The starting design was an antibody Fv set against the uncharacterized FAD-binding protein C1783.01 of Schizosaccharomyces pombe, straddling a helix and the neighbouring strands and loop.

Target sequence, possibly a single domain: YGIFAAPILDVRVLTNPGAVKRTYNLCLDISKYPLLEGKDWKIGGSFGIMPPNSDAEVLHLAHLLKIPQHELYVTKVLRTNGGRWPTIWGEDKPRCLYTSLYHIFKWCSDFISKPPTKSLIRLLAEHTLNPVEKSVLLALSDFRQDESYCRICTQSCVTLPDILEAFPSCHPPVDHLISALPQLMPRWYSISNDPSLANKRLEMAFTVQEYHSPNGQSRTGICTGFLEDLALAFLKARHDGSLANKKFTVPMFRGVQQNPFAK

Starting design: VH: EVQLVQSGAEVKKPGESLRISCKGSGYTFTEYYMHWVRQAPGQGLEWMGGISPNSGGTGYNQKFKGRVTISADKSISTAYLQWSSLKASDTAMYYCARSHDLGYEQNWFDPWGQGTLVTVSS VL: AIQLTQSPSSLSASVGDRVTITCSATQSLSYMHWYLQKPGQSPQLLIYLGSDRASGVPDRFSGSGSGTDFTLKISRVEAEDVGVYYCMQSLQYPWTFGQGTKVEIK

The two are predicted to dock like this:
Amino acid sequence: YGIFAAPILDVRVLTNPGAVKRTYNLCLDISKYPLLEGKDWKIGGSFGIMPPNSDAEVLHLAHLLKIPQHELYVTKVLRTNGGRWPTIWGEDKPRCLYTSLYHIFKWCSDFISKPPTKSLIRLLAEHTLNPVEKSVLLALSDFRQDESYCRICTQSCVTLPDILEAFPSCHPPVDHLISALPQLMPRWYSISNDPSLANKRLEMAFTVQEYHSPNGQSRTGICTGFLEDLALAFLKARHDGSLANKKFTVPMFRGVQQNPFAK
Amino acid sequence: EVQLVQSGAEVKKPGESLRISCKGSGYTFTEYYMHWVRQAPGQGLEWMGGISPNSGGTGYNQKFKGRVTISADKSISTAYLQWSSLKASDTAMYYCARSHDLGYEQNWFDPWGQGTLVTVSS
Amino acid sequence: AIQLTQSPSSLSASVGDRVTITCSATQSLSYMHWYLQKPGQSPQLLIYLGSDRASGVPDRFSGSGSGTDFTLKISRVEAEDVGVYYCMQSLQYPWTFGQGTKVEIK
Repeated sequence: YGIFAAPILDVRVLTNPGAVKRTYNLCLDISKYPLLEGKDWKIGGSFGIMPPNSDAEVLHLAHLLKIPQHELYVTKVLRTNGGRWPTIWGEDKPRCLYTSLYHIFKWCSDFISKPPTKSLIRLLAEHTLNPVEKSVLLALSDFRQDESYCRICTQSCVTLPDILEAFPSCHPPVDHLISALPQLMPRWYSISNDPSLANKRLEMAFTVQEYHSPNGQSRTGICTGFLEDLALAFLKARHDGSLANKKFTVPMFRGVQQNPFAK
Repeated sequence: EVQLVQSGAEVKKPGESLRISCKGSGYTFTEYYMHWVRQAPGQGLEWMGGISPNSGGTGYNQKFKGRVTISADKSISTAYLQWSSLKASDTAMYYCARSHDLGYEQNWFDPWGQGTLVTVSS
Repeated sequence: AIQLTQSPSSLSASVGDRVTITCSATQSLSYMHWYLQKPGQSPQLLIYLGSDRASGVPDRFSGSGSGTDFTLKISRVEAEDVGVYYCMQSLQYPWTFGQGTKVEIK
């Protein structure tokens, strides 16, 4: 199954005045969604969205890794070991992938939404020249205790870019880094309407997930931040009268949920 | 033409109740948010709170929470600001303002009502 | 709450002068909105989304800025431009205004 680029037909702001959290409703055009093996869409069903990393985050990571901008877009041949991107389609055979570092960081690698794994931090420590920096990274990667890792990495919402900034003597090989990074996973949303009654339109609501970086800056979750950016651009284009000149799409696919209580 | 027309000036004593109104015309009342903004004599502008006329959902600046009630009657395109017990410090000009709520950070007031002067003195 | 500080608090200008008003925020913003309250009137929208002029606003008014520092400029001030100018943020509730900048014409 492929990912479908669903056009946004409408955006509604659901956030009430004074609300702490921001909530939106999206209306998606699923009229051209390929129905090859599926159940019909139904209310309360689920679907997946494949959120990309932002270009700003990809370019920032490339800068921290000292990747020349022209090399970021060079086509490379990568051999997969199966089950990589996206694993939910059951891709289990090795194949050659013709892609760029840009596409890998944009669509395949999760370097923002999760703290680096201990194995990733160990890789970073092994490629860190400053002895003090190396010792800190080795302590964070110590599999025999979790206290430092939990306090610093998970509780403080540390990301790979945060570590690369804090440890300037860390220069990991990019191909090792790509192998160690988690795969970007889809995010799942509930269908809030009955699309069989709604002219093949799918409605969904989402709340923007916010958290704070170690230096106190506000950050958004990858998927809800991506969706909010699309929603804001759509709303502005509609207000400005430029909506017909722009395309707003959500990369999505139909989910099949196994109900463990269905008997 | 989009217009917000507010109720007339009020002179009240401390402890009295008051409800002022703001009627919107020239637009679909339920498609926009309505807000109340206070301007004390010789001072600046202060957001008090707002309402979604479609859902009835309200939000308040903590400074005014519990002191005022914001409501709307969408059948007559009217929003209200209400005090149960006025204080002398409530003497101010009160504006209603419609927001173009286009999502996060994309919100501003256009238009504003003409204002309602509330004077509270013994 | 996000505090907005305008500078100057007041100014006196001659017709034809260039006027610059600044607004500094305690947090980074993408957009600033600007209002003019003429004497005896309610506020009116001047600039929204940082640089977009409201309907009927002359092109002598312009808004710019990013991060924590924003400016409103009047390229050639006219007698009708008297009043108090306010900046406003809508990033975070409560929405807040600057303290105002009073503009007088000599």

All structures, and whether each change helped or hurt binding, were computed predictions that no experiment checked. H: and L: mark the binder's heavy and light chains, and unprefixed residues belong to the target. Numbering runs sequentially along each chain.

CDR-H3 lay along the helix. H:Leu102 rested against Leu235 and His239, H:Trp108 also met His239, and H:Gln106 hydrogen-bonded to the Leu232 backbone. H:Tyr104 spanned Arg22, Glu228 and Leu232. In the target loop, Pro17 was flanked by H:Tyr33, H:Gly59 and L:Tyr93.

Design 1 carried H:p.Gly59Leu in CDR-H2 and underperformed badly in silico. The glycine had made a backbone-to-backbone hydrogen bond with Pro17, and with leucine the Fv could not be placed reliably. Such a close approach may need glycine's small size or flexibility. The parent sequence was unchanged.

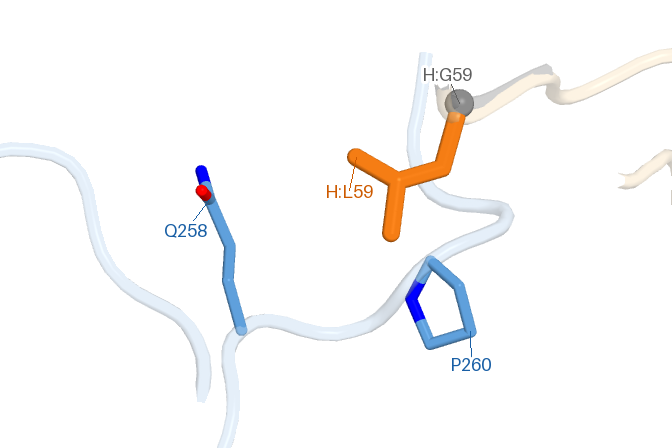
H:p.Gly59Leu near Gln258 and Pro260, with the old binder overlaid on the new pose, the old side chain gray, the new one orange and target residues blue. These views use one predicted model apiece and draw its polar contacts as dashes; a bond that most other predictions lack is treated as absent in the text.

Design 2 combined H:p.Tyr104Arg in CDR-H3 with L:p.Ser90His and L:p.Leu91Tyr in CDR-L3. The modelled interface deteriorated sharply, and the set was dropped. Besides its ring packing, H:Tyr104 had a backbone hydrogen bond to Tyr24, whereas neither light-chain residue had touched the target consistently. No dependable pose emerged to show which mutation was responsible.

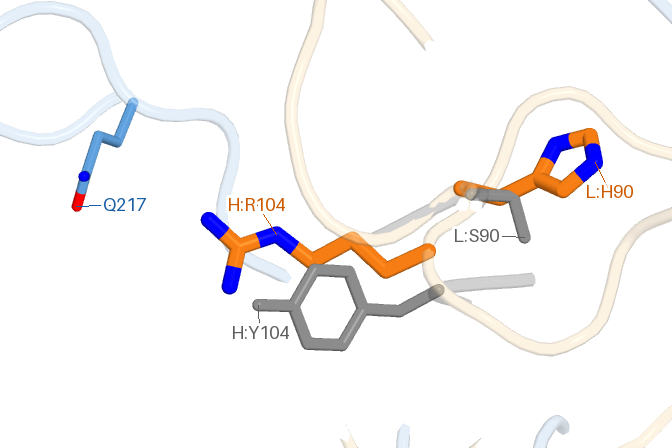
H:p.Tyr104Arg and L:p.Ser90His with Gln217, the old binder superimposed on the new pose.

Design 3 introduced H:p.Leu102Met, L:p.Leu91Tyr and L:p.Gln92Arg, and it tied with the parent sequence in silico. The flexible methionine kept Leu235 and His239 and also reached Lys236. In CDR-L3, previously unengaged positions now met the target: L:Tyr91 grazed Ser218, while L:Arg92 hydrogen-bonded to Ser218 and formed a salt bridge with Glu210, close to the like charge of Arg22. The added contacts brought no net gain, and nothing was kept.

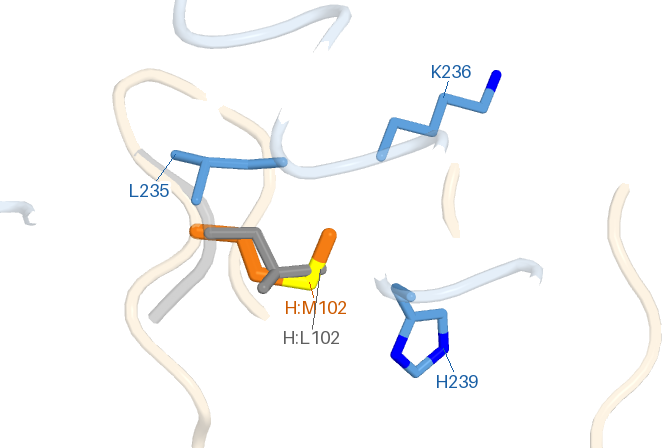
H:p.Leu102Met beside Leu235, Lys236 and His239.

Design 4 took L:p.Leu91Tyr and L:p.Gln92Arg. The modelled interface improved, and this became the parent sequence. L:Arg92 again paired with Glu210 near Arg22, while L:Tyr91 made no lasting contact. The salt bridge was a plausible source of the gain, although the two mutations were not separated. Design 3 differed only by H:Met102, suggesting that branched leucine suited the helix surface better.

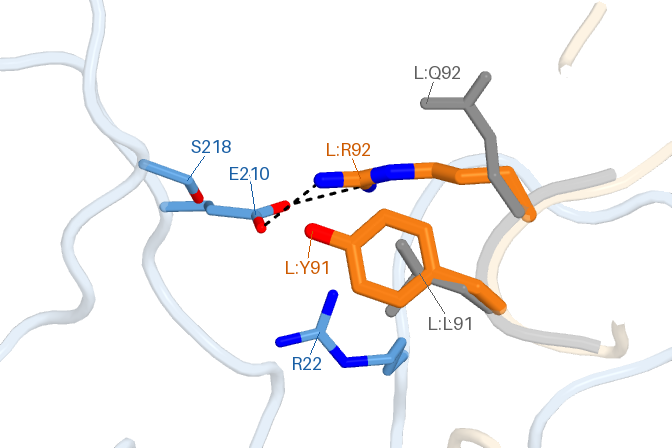
L:p.Gln92Arg and L:p.Leu91Tyr with Arg22, Glu210 and Ser218.

Design 5 brought together H:p.Ile51Tyr and H:p.Gly57His in CDR-H2 and H:p.Asp101Tyr and H:p.Gln106Trp in CDR-H3. It underperformed by a wide margin in silico and was discarded. H:Ile51 and H:Gly57 had only skimmed the loop around Pro17, H:Asp101 had leaned on Val13, and H:Gln106 had gripped Leu232. Every replacement was larger, so crowding may explain why no credible pose remained, as may removal of the glutamine's hydrogen-bonding amide.

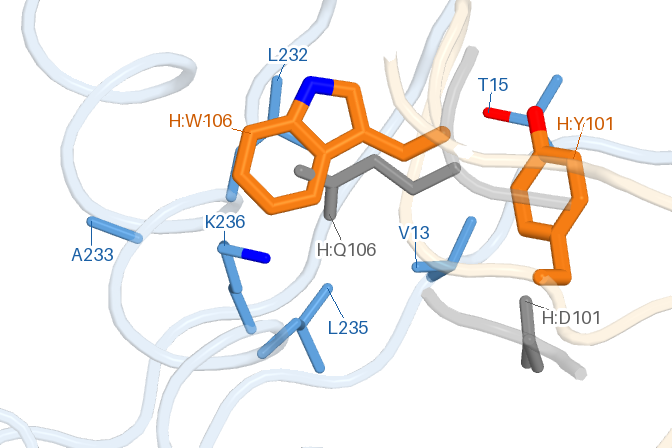
H:p.Gln106Trp and H:p.Asp101Tyr among Val13, Thr15, Leu232, Leu235 and Lys236.

Design 6 paired H:p.His100Tyr in CDR-H3 with the reversion L:p.Tyr91Leu. The modelled interface deteriorated, so the parent sequence stood. Either ring at H:100 lay against His239, and neither residue at L:91 engaged the target steadily. The contacts did not explain the decline.

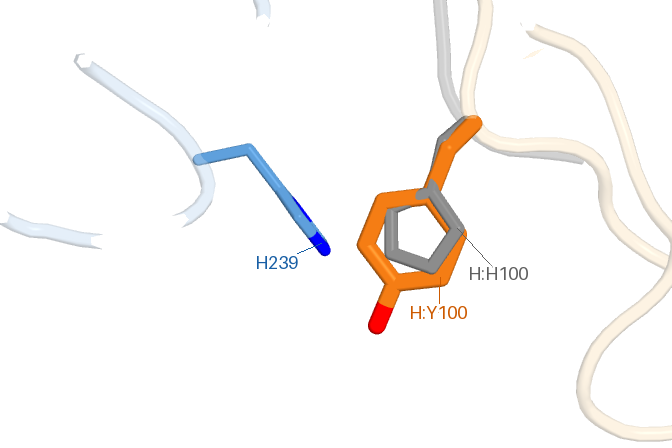
H:p.His100Tyr next to His239.

Design 7 contained H:p.Ser99Thr, H:p.Tyr104Arg and the reversion L:p.Arg92Gln. In silico it underperformed severely and was set aside. It gave up both the tyrosine ring at H:104 and the L:Arg92 salt bridge to Glu210, and its placement became uncertain. H:Ser99 had no stable target contact, though a branched threonine there might have altered the shape of CDR-H3.

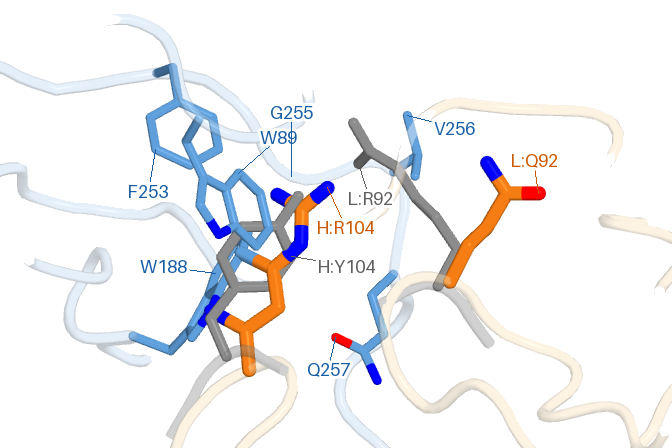
H:p.Tyr104Arg and L:p.Arg92Gln with Trp89, Trp188, Phe253 and Val256, the old binder overlaid on the new pose.

Design 8 contained H:p.Asp101Asn, H:p.Tyr104Arg, L:p.Leu49Phe and L:p.Arg92Gln. It outperformed the parent sequence in silico, and all four mutations were carried forward. H:Arg104 preserved the packing against Arg22, Glu228 and Leu232 and the backbone bond to Tyr24. It also formed a salt bridge to Glu228 despite the nearby positive Arg22, as arginine can pack with its stem while pairing its charged tip. H:Asn101 stayed on Val13, L:Phe49 in CDR-L2 stayed on Lys236, and L:Gln92 let go of Glu210.

Designs 7 and 8 shared H:Arg104 and L:Gln92, so the gap between them lay in the other mutations. H:Thr99 may have been harmful, or a neutral amide beside hydrophobic Val13 and a broader ring against the lysine may have helped.

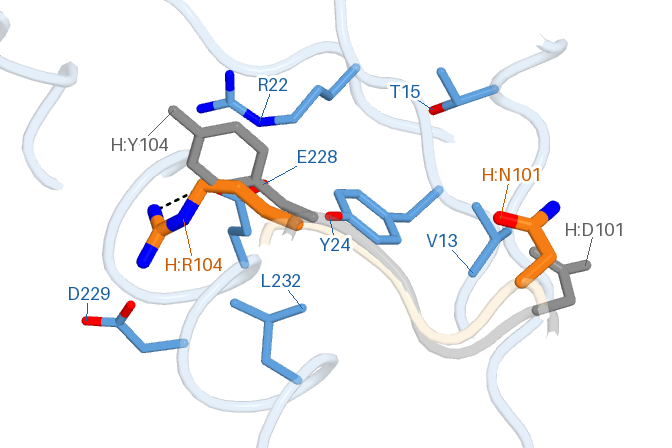
H:p.Tyr104Arg and H:p.Asp101Asn with Val13, Arg22, Tyr24, Glu228 and Leu232.

Design 9 made the mutations H:p.Asn101Gln, L:p.Gln27Arg and L:p.Phe49Leu. The modelled interface held level, and none was retained. H:Gln101 still met Val13, L:Leu49 still met Lys236, and L:27 in CDR-L1 brushed Ser218 as before. Unless opposing effects cancelled, neither the amide's length nor the aromatic ring mattered much.

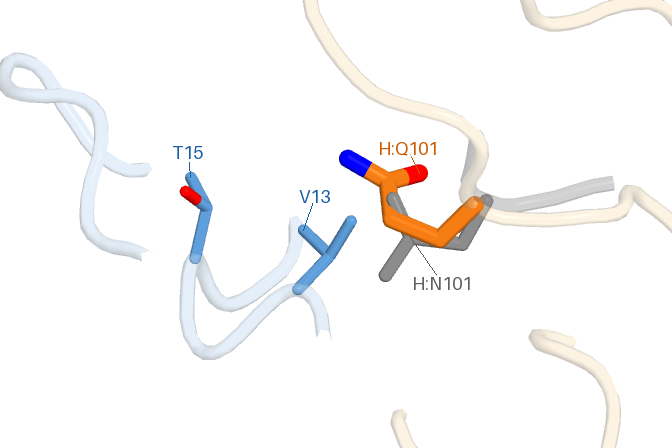
H:p.Asn101Gln beside Val13 and Thr15.

Design 10 tested L:p.Gln92Lys, which made no appreciable difference in silico and was not adopted. Like glutamine, lysine found no regular partner. A positive charge here was not enough to restore the Glu210 salt bridge in this background.

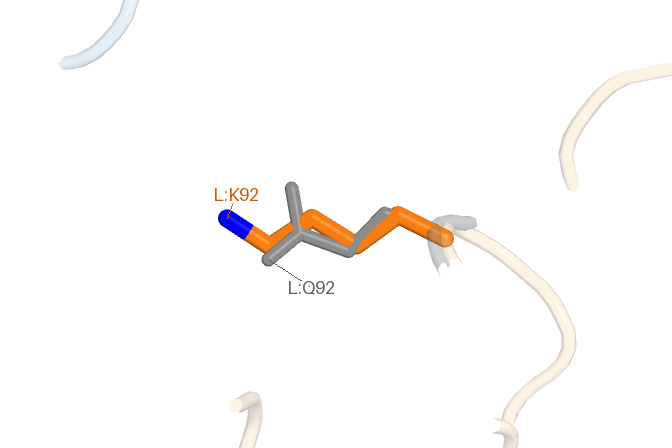
L:p.Gln92Lys, with no target residue near enough to draw.

Design 11 placed L:p.Ala54Glu in CDR-L2 and performed on a par in silico, leaving the parent sequence in place. Neither side chain held on to the target, consistent with a position that tolerated charge. Elsewhere, H:Leu102 slipped off Leu235 without an evident net cost.

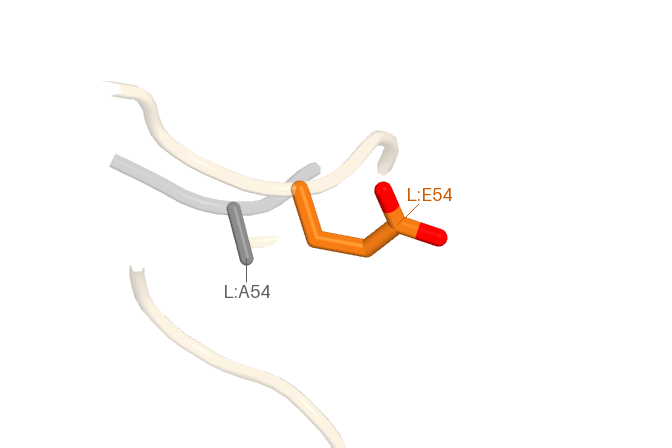
L:p.Ala54Glu, with no target residue within drawing range.

Design 12 joined H:p.Tyr33Leu in CDR-H1 to L:p.Tyr31Arg in CDR-L1. The modelled interface improved slightly, and both entered the parent sequence. Leucine covered Pro17 as tyrosine had, suggesting that a nonpolar surface was sufficient there. L:Tyr31 had grazed Lys236, whereas the arginine made no persistent contact. H:Arg104 meanwhile lost its backbone bond to Tyr24 and its packing against Leu232, so the contacts offered no clear reason for the small gain.

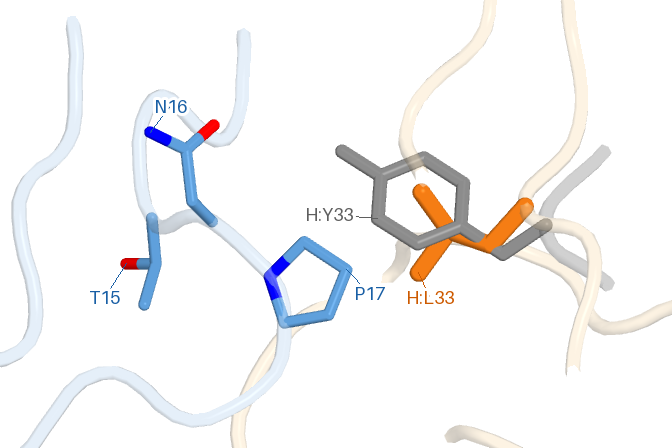
H:p.Tyr33Leu beside Thr15, Asn16 and Pro17.

Design 13 carried H:p.His100Gln and roughly matched the parent sequence in silico. Histidine had rested against His239, which glutamine only just reached, so close ring packing from this position appeared dispensable. Histidine was retained.

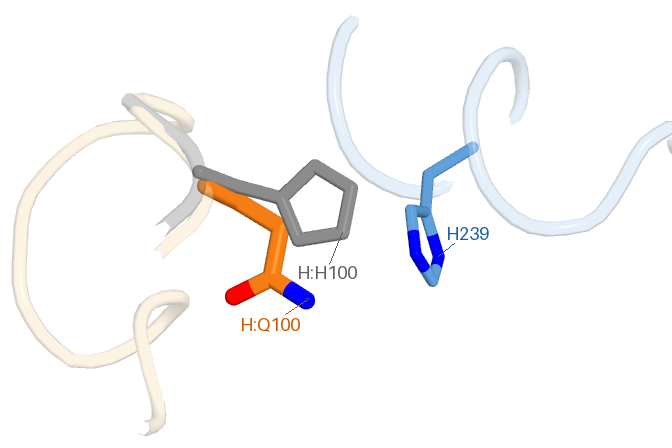
H:p.His100Gln next to His239.

Design 14 combined H:p.Ser55Asn in CDR-H2 with H:p.Gln106Asp. The modelled interface deteriorated drastically, and both were rejected. H:Ser55 had made only glancing contact with Asn16, while H:Gln106 had packed against Leu232 and bonded to its backbone. No trustworthy pose was left. Aspartate is shorter and cannot normally donate a side-chain hydrogen bond, making it the likelier cause, although it was not tested alone.

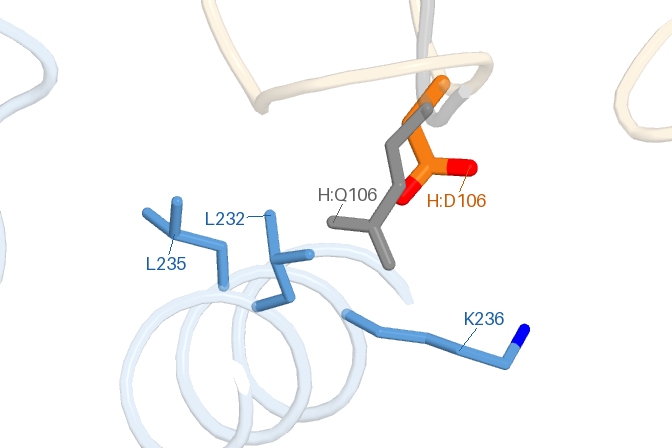
H:p.Gln106Asp with Leu232, Leu235 and Lys236.

Design 12 was the best overall and far outperformed the starting design in silico. It carried H:p.Tyr33Leu, H:p.Asp101Asn, H:p.Tyr104Arg, L:p.Tyr31Arg, L:p.Leu49Phe and L:p.Leu91Tyr. In its confidently predicted interface, the salt bridge from H:Arg104 went to Glu210, and L:Asp52 paired with Lys236.

Final design: VH: EVQLVQSGAEVKKPGESLRISCKGSGYTFTEYLMHWVRQAPGQGLEWMGGISPNSGGTGYNQKFKGRVTISADKSISTAYLQWSSLKASDTAMYYCARSHNLGREQNWFDPWGQGTLVTVSS VL: AIQLTQSPSSLSASVGDRVTITCSATQSLSRMHWYLQKPGQSPQLLIYFGSDRASGVPDRFSGSGSGTDFTLKISRVEAEDVGVYYCMQSYQYPWTFGQGTKVEIK

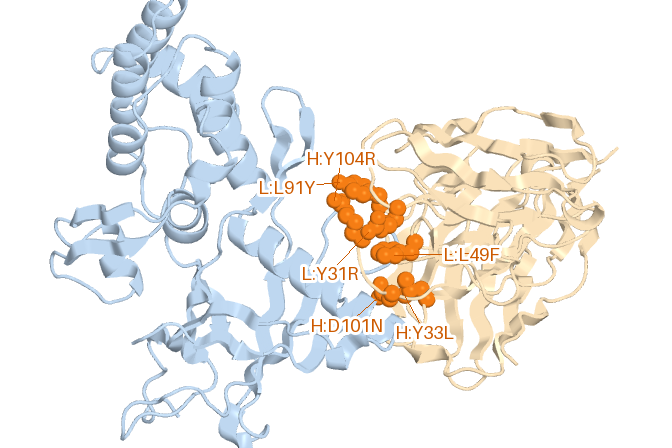
The whole final complex, with the target pale blue, the binder pale orange and side chains that differ from the start as orange spheres.

Taken together, the predictions favored a binder whose CDR-H3 followed the target helix, with leucine at H:102 against Leu235 and His239, tryptophan at H:108 on His239, and glutamine at H:106 bonding to the Leu232 backbone. Around this core they favored leucine or tyrosine at H:33 on Pro17, a neutral amide at H:101 on Val13, and leucine or phenylalanine at L:49 on Lys236. L:Tyr93 covered Pro17 and Gly18 but, like H:Trp108, was never varied. Both clear gains included an arginine reaching Glu210 or Glu228, from L:92 or H:104, although the result depended on the accompanying mutations. The predictions disfavored leucine in place of H:Gly59 and, less directly, methionine at H:102, tryptophan or aspartate at H:106, and enlarging several heavy-chain loop residues at once. Charges added without a target partner generally made little predicted difference.